Substitutions in a nanobody designed against a Rothia YlxR family protein

The target is a YlxR family protein from Rothia.

Target sequence: MRTCVGCRATEPAQVLTRVALQTVEGSTPAAVFDEQRTLGGRGAWIHPGKDCLDKALKKGAFNRAFRTRVTTDQLVIKT

Starting nanobody, numbered sequentially: QLQLVESGGGLVQAGGSLRLSCTASGRASRMGWFRQGPGKEREFVALIIWSDGSTYYADSVKGRFTISRDNAKNTLYLQMNSLKSEDTAVYYCAAFNPGPGGYMTEEYWGKGTRVTVSS

This is the structural model for those sequences.
């Protein structure tokens, strides 16, 4: 069971999408979707879709989940 | 582009049943149902993982709703039994795929179908 960082509902992890950090030396870490679950480290979990992503972005949920400042410009949902 | 068309909504008395259908123009990695009740935010209802057929449900619908699929017709179903007034909502079919490289995501939504449960 994981908690969605957008709406705070608790779901089986298979319902949620993993977000992880991708780091480049000397740069602020970037939060990215990790659909294949290949990235290590701390994960944040979120319902698929724009509704919960928008909530999480508005309230700075990824900075809180990763306990550091992260960029979110790579969290892109294509429609 | 994936197109999703829902049908099967309507007016039903509490305790009754409805079956929703969603016809998709192709396949997706995860497909499911979300709903938005009056004055509420859209919430998760049920999901199926296409590759292995695993199903998942929101706690509020477990034991009452069943998600299923017909692979030949690219059709997703939601059987809703023992309906309650709090199930009144617009129900949306949704599909989700990994984006390029697995670091993006794609989402597709139907227009929704209205379900009204009267007491």
């Amino acid at each position: 069971m994981r908690t969605c960082v957008g709406c705070r509902a608790t779901e089986p992890a298979q319902v949620l999408t993993r977000v992880a950090l991708q780091t480049v030396e000397g740069s602020t870490p970037a939060a990215v979707f990790d659909e294949q679950r290949t990235l290590g480290g701390r994960g944040a979990w979120i319902h698929p879709g724009k509704d919960c992503l928008d909530k999480a972005l508005k309230k700075g949920a990824f900075n809180r989940a990763f306990r550091t400042r992260v960029t979110t410009d790579q969290l892109v949902i294509k429609t | 582009q994936l197109q999703l068309v829902e049908s099967g909504g309507g007016l039903v008395q509490a305790g009754g049943s409805l079956r929703l259908s969603c016809t998709a123009s192709g396949r997706a990695s995860r497909m499911g149902w979300f709903r938005q009740g009056p004055g509420k935010e859209r919430e998760f209802v049920a999901l199926i993982i296409w590759s292995d057929g695993s199903t998942y449900y929101a706690d509020s619908v477990k034991g009452r709703f069943t998600i299923s699929r017909d692979n030949a017709k690219n059709t997703l179903y939601l059987q809703m039994n023992s309906l309650k007034s709090e199930d009144t909502a617009v129900y949306y079919c949704a599909a989700f795929n990994p984006g390029p490289g697995g670091y993006m995501t794609e989402e597709y939504w139907g227009k929704g179908t209205r379900v009204t449960v009267s007491s």

All structures and effects on binding are computed, not measured, and reflect how a predictive model judges the interface.

The first variant, R30L in the binder's CDR1, is predicted to impair binding severely. In the starting design, which serves as the baseline, R30 hydrogen-bonds to target T17 and the backbone of V15 and L16, forms a salt bridge with E35 and rests against P48. Leucine offers neither charge nor side-chain hydrogen bonds, which may explain why the variant cannot be placed reliably on the target.

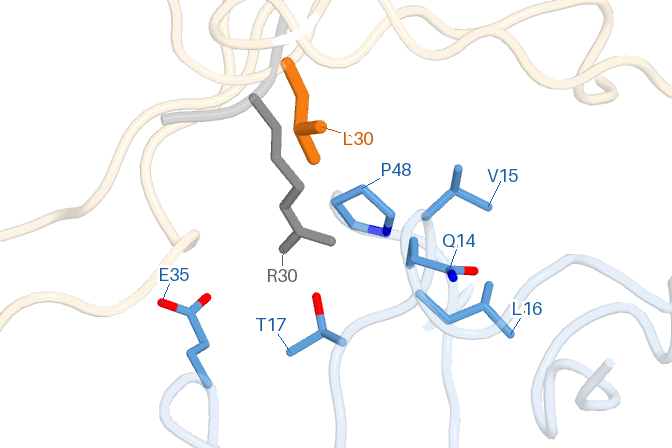
R30L near target V15, L16, T17 and E35, with the old side chain in gray, the new one in orange and target residues in blue. Dashes in these pictures mark polar contacts in a single prediction; a bond that most other predictions lack is treated as absent in the text.

E107K, in CDR3, gives a far poorer predicted binder. Binder E107 lies against target G49, I77 and T79, hydrogen-bonds to the K50 backbone and pairs its own backbone with that of K78. No dependable complex emerges with lysine, plausibly because its side chain cannot accept a backbone hydrogen bond.

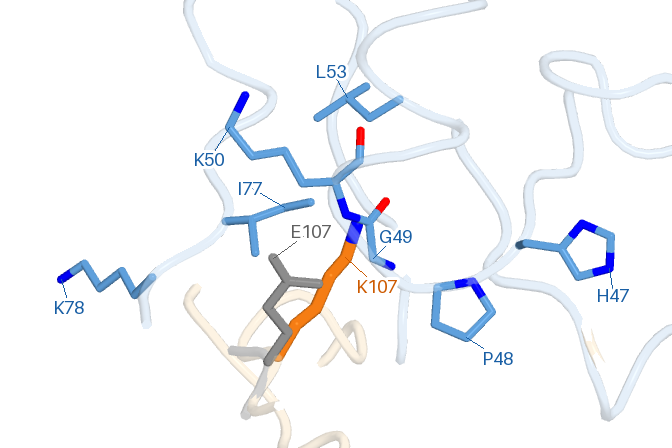
E107K overlaid on the baseline pose, near target G49, K50, I77 and K78.

With F96Y, predicted binding is essentially unchanged. Either ring sits against target P48, and the added hydroxyl finds no partner. Binder R30 loses its bonds to the target backbone and binder T105 leaves target F33, at no evident net cost.

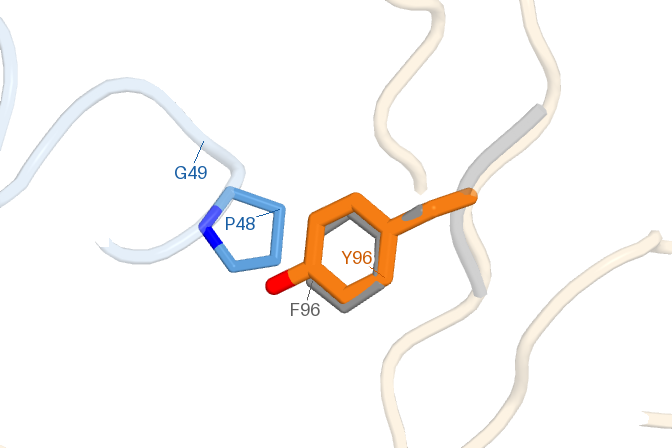
F96Y beside target P48 and G49.

Combining P98K, T105V and Y108L leaves expected affinity about the same. Binder K98 touches target E35 as proline does, without forming a salt bridge. Binder V105, similar in shape to threonine, stays against target F33 and E35 and adds a backbone bond to V76, while binder position 108 gives up a marginal contact with target T79.

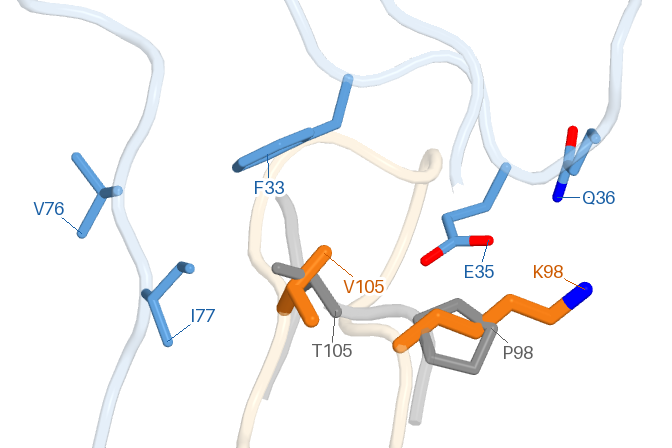
T105V and P98K with target F33, E35, Q36 and V76.

N97G is expected to reduce affinity. Binder N97 has no persistent target partner, so direct contacts do not explain the result or the variant's uncertain placement. Glycine may make CDR3 too flexible to hold its binding shape.

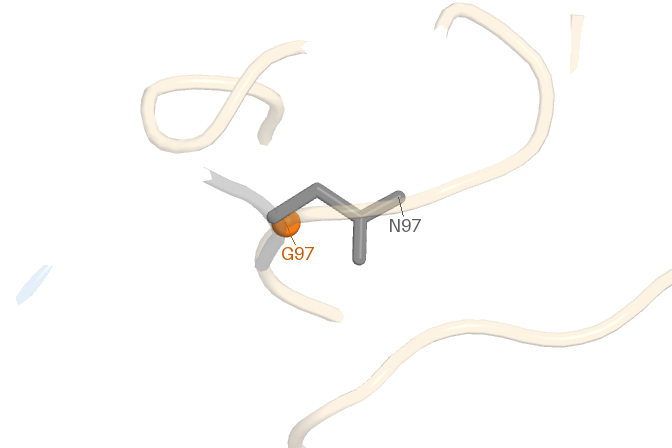
N97G, with no target residue close enough to be drawn.

Y103V makes little difference to the modelled interface. The binder's tyrosine grazes target Q22, V32, F33, T38, L39 and Q74, whereas valine settles against V32 alone. A firmer local contact may offset the loss of the diffuse ones.

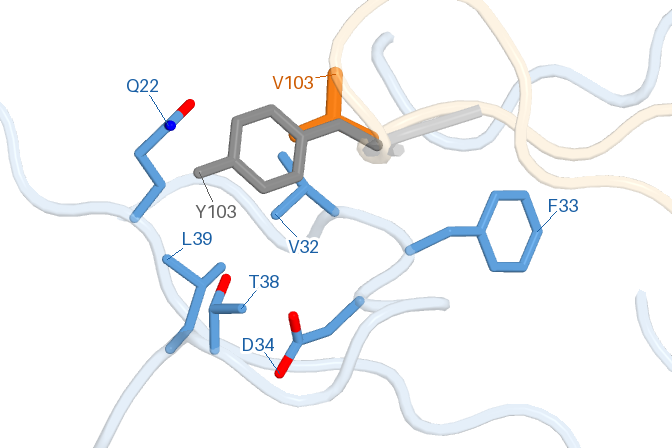
Y103V near target Q22, V32, F33 and L39.

Y103Q is likewise predicted to be neutral. Glutamine also rests on target V32. Since aromatic, branched and polar side chains fare alike, this binder position appears permissive.

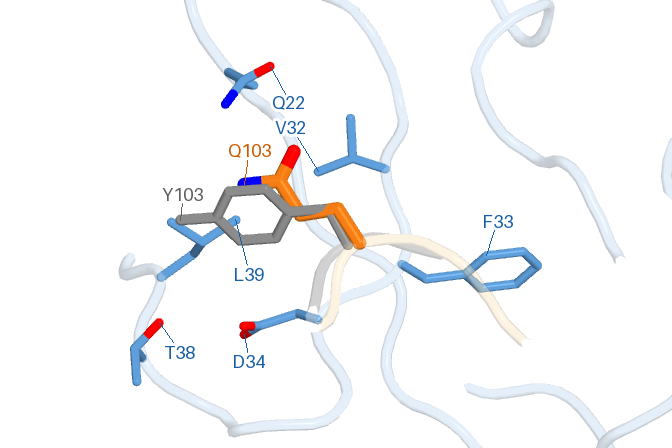
Y103Q near target Q22, V32, F33 and L39.

The framework substitution L47V yields a comparable predicted binder. Leucine lies against target V15, which the shorter valine scarcely reaches. The contact seems dispensable, perhaps because binder F44 and Y56 also cover V15.

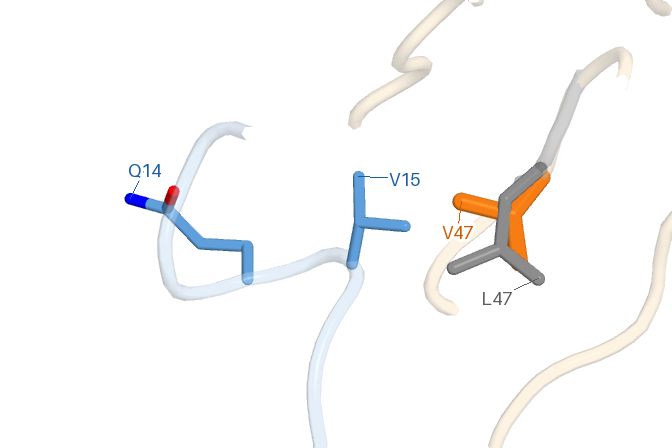
L47V beside target Q14 and V15.

When R30L, E106W and E107M are made together, the modelled interface deteriorates sharply. Hydrophobic side chains replace the binder's charged residues facing target E35, K78 and the K50 backbone, and no credible binding geometry remains. R30L is severely damaging by itself, so the effects of the other two cannot be separated out.

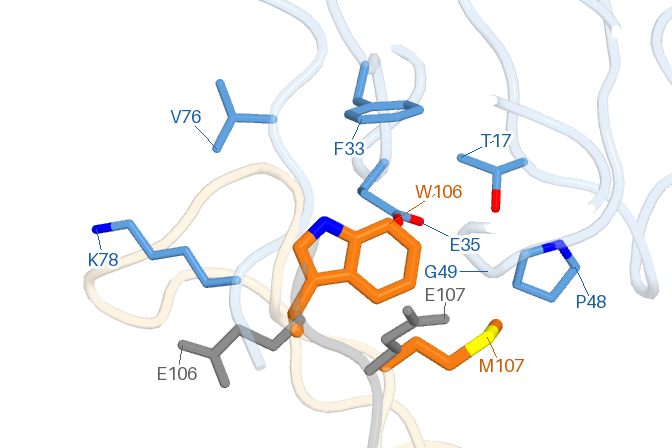
E107M and E106W overlaid on the baseline pose, near target P48, G49, V76 and K78.

M104F has no appreciable effect on predicted binding. Methionine only brushes target F33, E35, V76 and K78, while phenylalanine lies more firmly on V76 and K78. Binder E106 meanwhile loses its contact with target K78, so the changes may cancel.

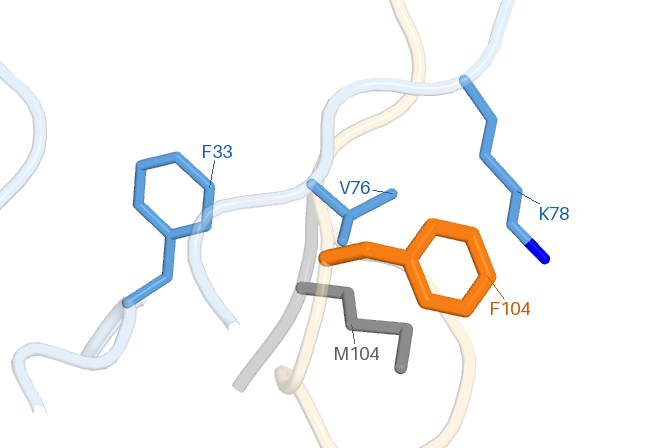
M104F with target F33, V76 and K78.

E106Y is predicted to improve binding greatly. Both residues lie against target K78, but the glutamate forms no salt bridge with it, and an aromatic ring probably offers a better surface for the lysine's long aliphatic stem. Neighbouring contacts also develop, with binder F96, M104 and E107 engaging target G49, K78 and K50, respectively, although binder T105 slips off target F33. This variant becomes the baseline.

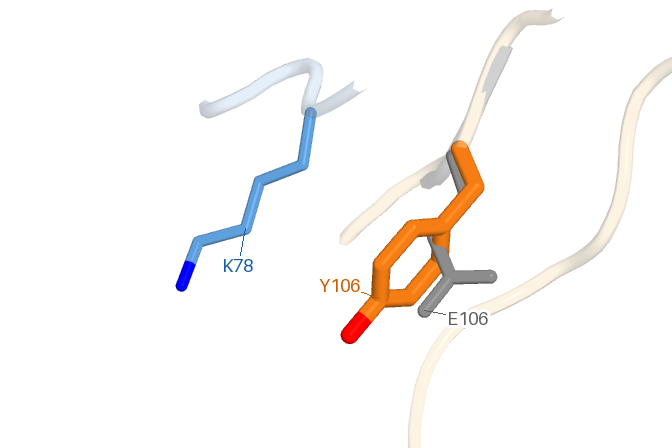
E106Y beside target K78.

On this background, T105D, E107D and Y108R together produce a much poorer predicted binder. In the baseline, binder T105 hydrogen-bonds to target E35, binder E107 to the target K50 backbone, and binder Y108 skims target T79. The variant has no well-defined bound position. Repulsion between binder D105 and target E35 could contribute, as could the shorter reach of binder D107, but this variant isolates neither.

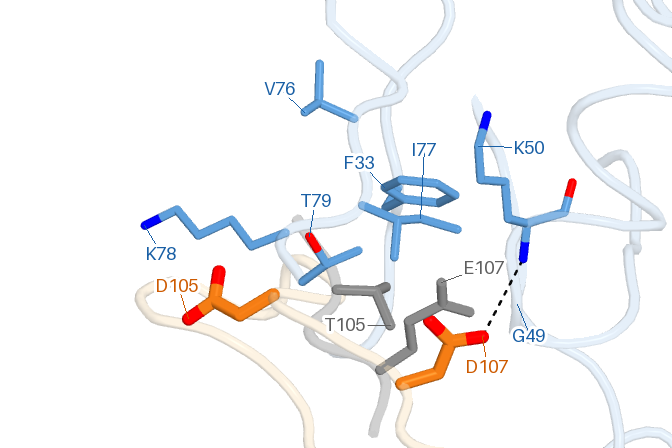
E107D and T105D near target F33, G49, K50, V76 and K78.

The combination of T55A, M104E and Y106E is expected to reduce affinity substantially. Binder position 55 has no lasting target contact before or after. Binder E104 gains a salt bridge with target K78, but E106 hardly reaches that lysine, and binder G102 and T105 lose their hydrogen bonds to target E35. Reversal of E106Y is a likely contributor, and the new charge pair does not compensate.

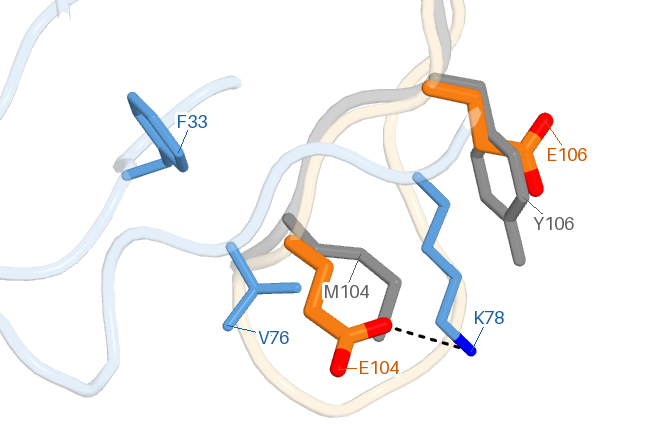
M104E and Y106E with target F33, V76 and K78.

With E107D alone, the modelled interface deteriorates markedly. Aspartate keeps the hydrogen bonds to the target K50 and K78 backbones but no longer nestles against K50. Elsewhere, binder R30 leaves target P48 and binder T105 regains target F33. These modest shifts do not fully explain so large an effect, though the shorter side chain may keep its bond only in a strained geometry.

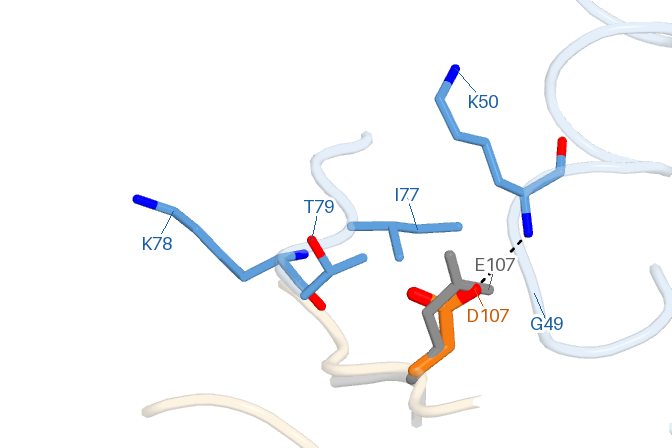
E107D near target G49, K50, I77 and K78.

T105L is expected to enhance affinity. Leucine gives up threonine's hydrogen bond to target E35 but fits among T17, F33, E35, P48 and I77, with backbone pairing to V76 and K78 intact. It appears to fill a largely nonpolar hollow that threonine, and the valine tried earlier in combination, are too short to occupy. The baseline now carries T105L and E106Y.

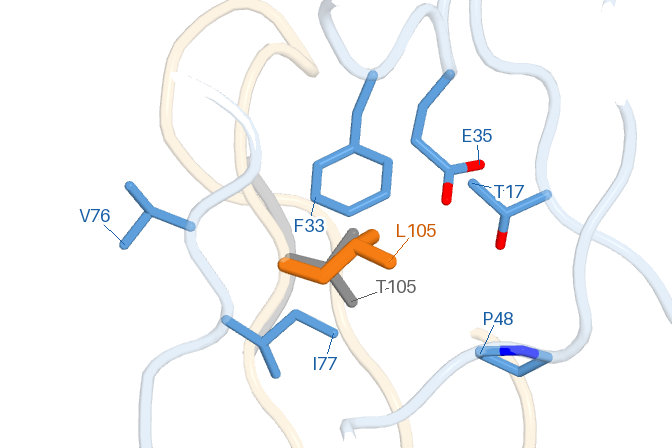
T105L among target T17, F33, E35, P48 and I77.

With F96I, G101P and M104E, the modelled interface improves. Binder I96 keeps contact with target P48 but not G49, binder P101 lacks glycine's faint contact with target Q36, and binder E104 retains target K78 but not V76. Elsewhere, binder R30 gains a hydrogen bond to the target Q14 backbone while leaving P48, and binder F34 and P98 reach target P48 and Q36, respectively. Binder E41 no longer rests against target K55, and binder R42 loses its salt bridge with target D51. Proline may stiffen CDR3, but no single substitution can be credited. All three join the baseline.

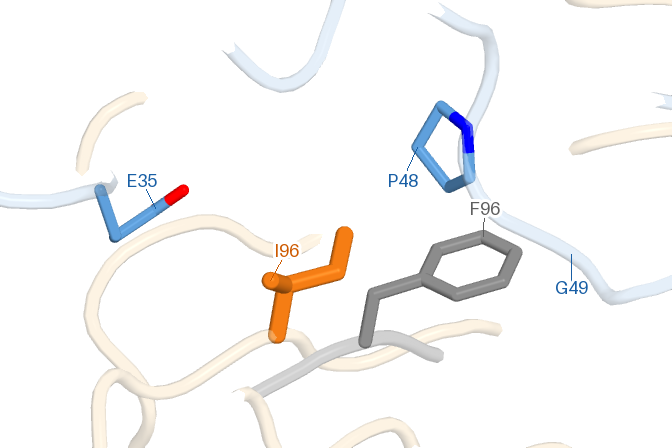
F96I near target E35, P48 and G49.

Introducing D52S, P100Y and Y106F is predicted to impair binding severely. In the baseline, binder D52 has no regular target partner, binder P100 grazes target Q36, and binder Y106 lies against target K78 and T79. The variant's placement is too uncertain to reveal new contacts. Altered loop shape or loss of the Y106 hydroxyl could be responsible, and the baseline stands.

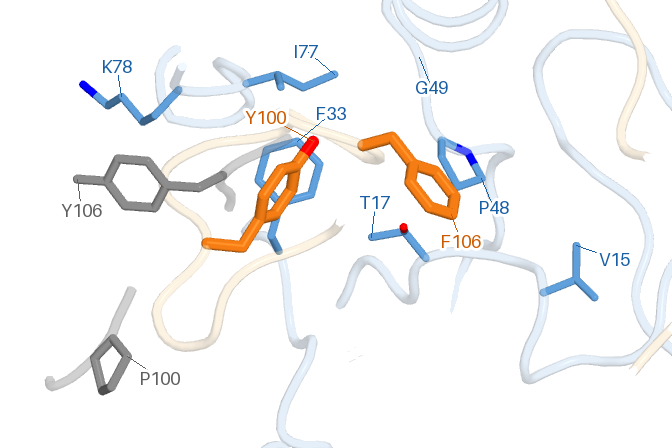
P100Y and Y106F overlaid on the baseline pose, with target F33, P48, I77 and K78.

The best design carries F96I, G101P, M104E, T105L and E106Y, and is a far better predicted binder than the starting nanobody.

Final sequence: QLQLVESGGGLVQAGGSLRLSCTASGRASRMGWFRQGPGKEREFVALIIWSDGSTYYADSVKGRFTISRDNAKNTLYLQMNSLKSEDTAVYYCAAINPGPPGYELYEYWGKGTRVTVSS

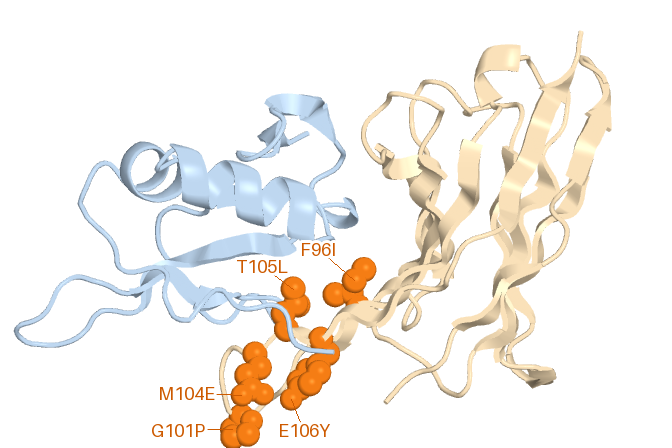
The final complex, with the target in pale blue, the binder in pale orange and side chains that differ from the start as orange spheres.

Against this target, the predictions favor an interface carried by binder R30 and positions 105 to 107. Arginine at 30 suits target T17, E35 and the backbone from Q14 to L16. In CDR3, which pairs its backbone with target K78, they favor leucine at 105 for the patch around target F33, tyrosine at 106 alongside target K78, and the full length of glutamate at 107 for the target backbone around G49 and K50. Binder F44 and Y56 cover target V15 but remain untested, while I96, P101 and E104 are supported only as a set. Binder positions 47, 96, 103 and 104 tolerate the single substitutions tried. The predictions argue against leucine at 30, glycine at 97, a return to glutamate at 106, and shortening or reversing the charge of the side chain at 107.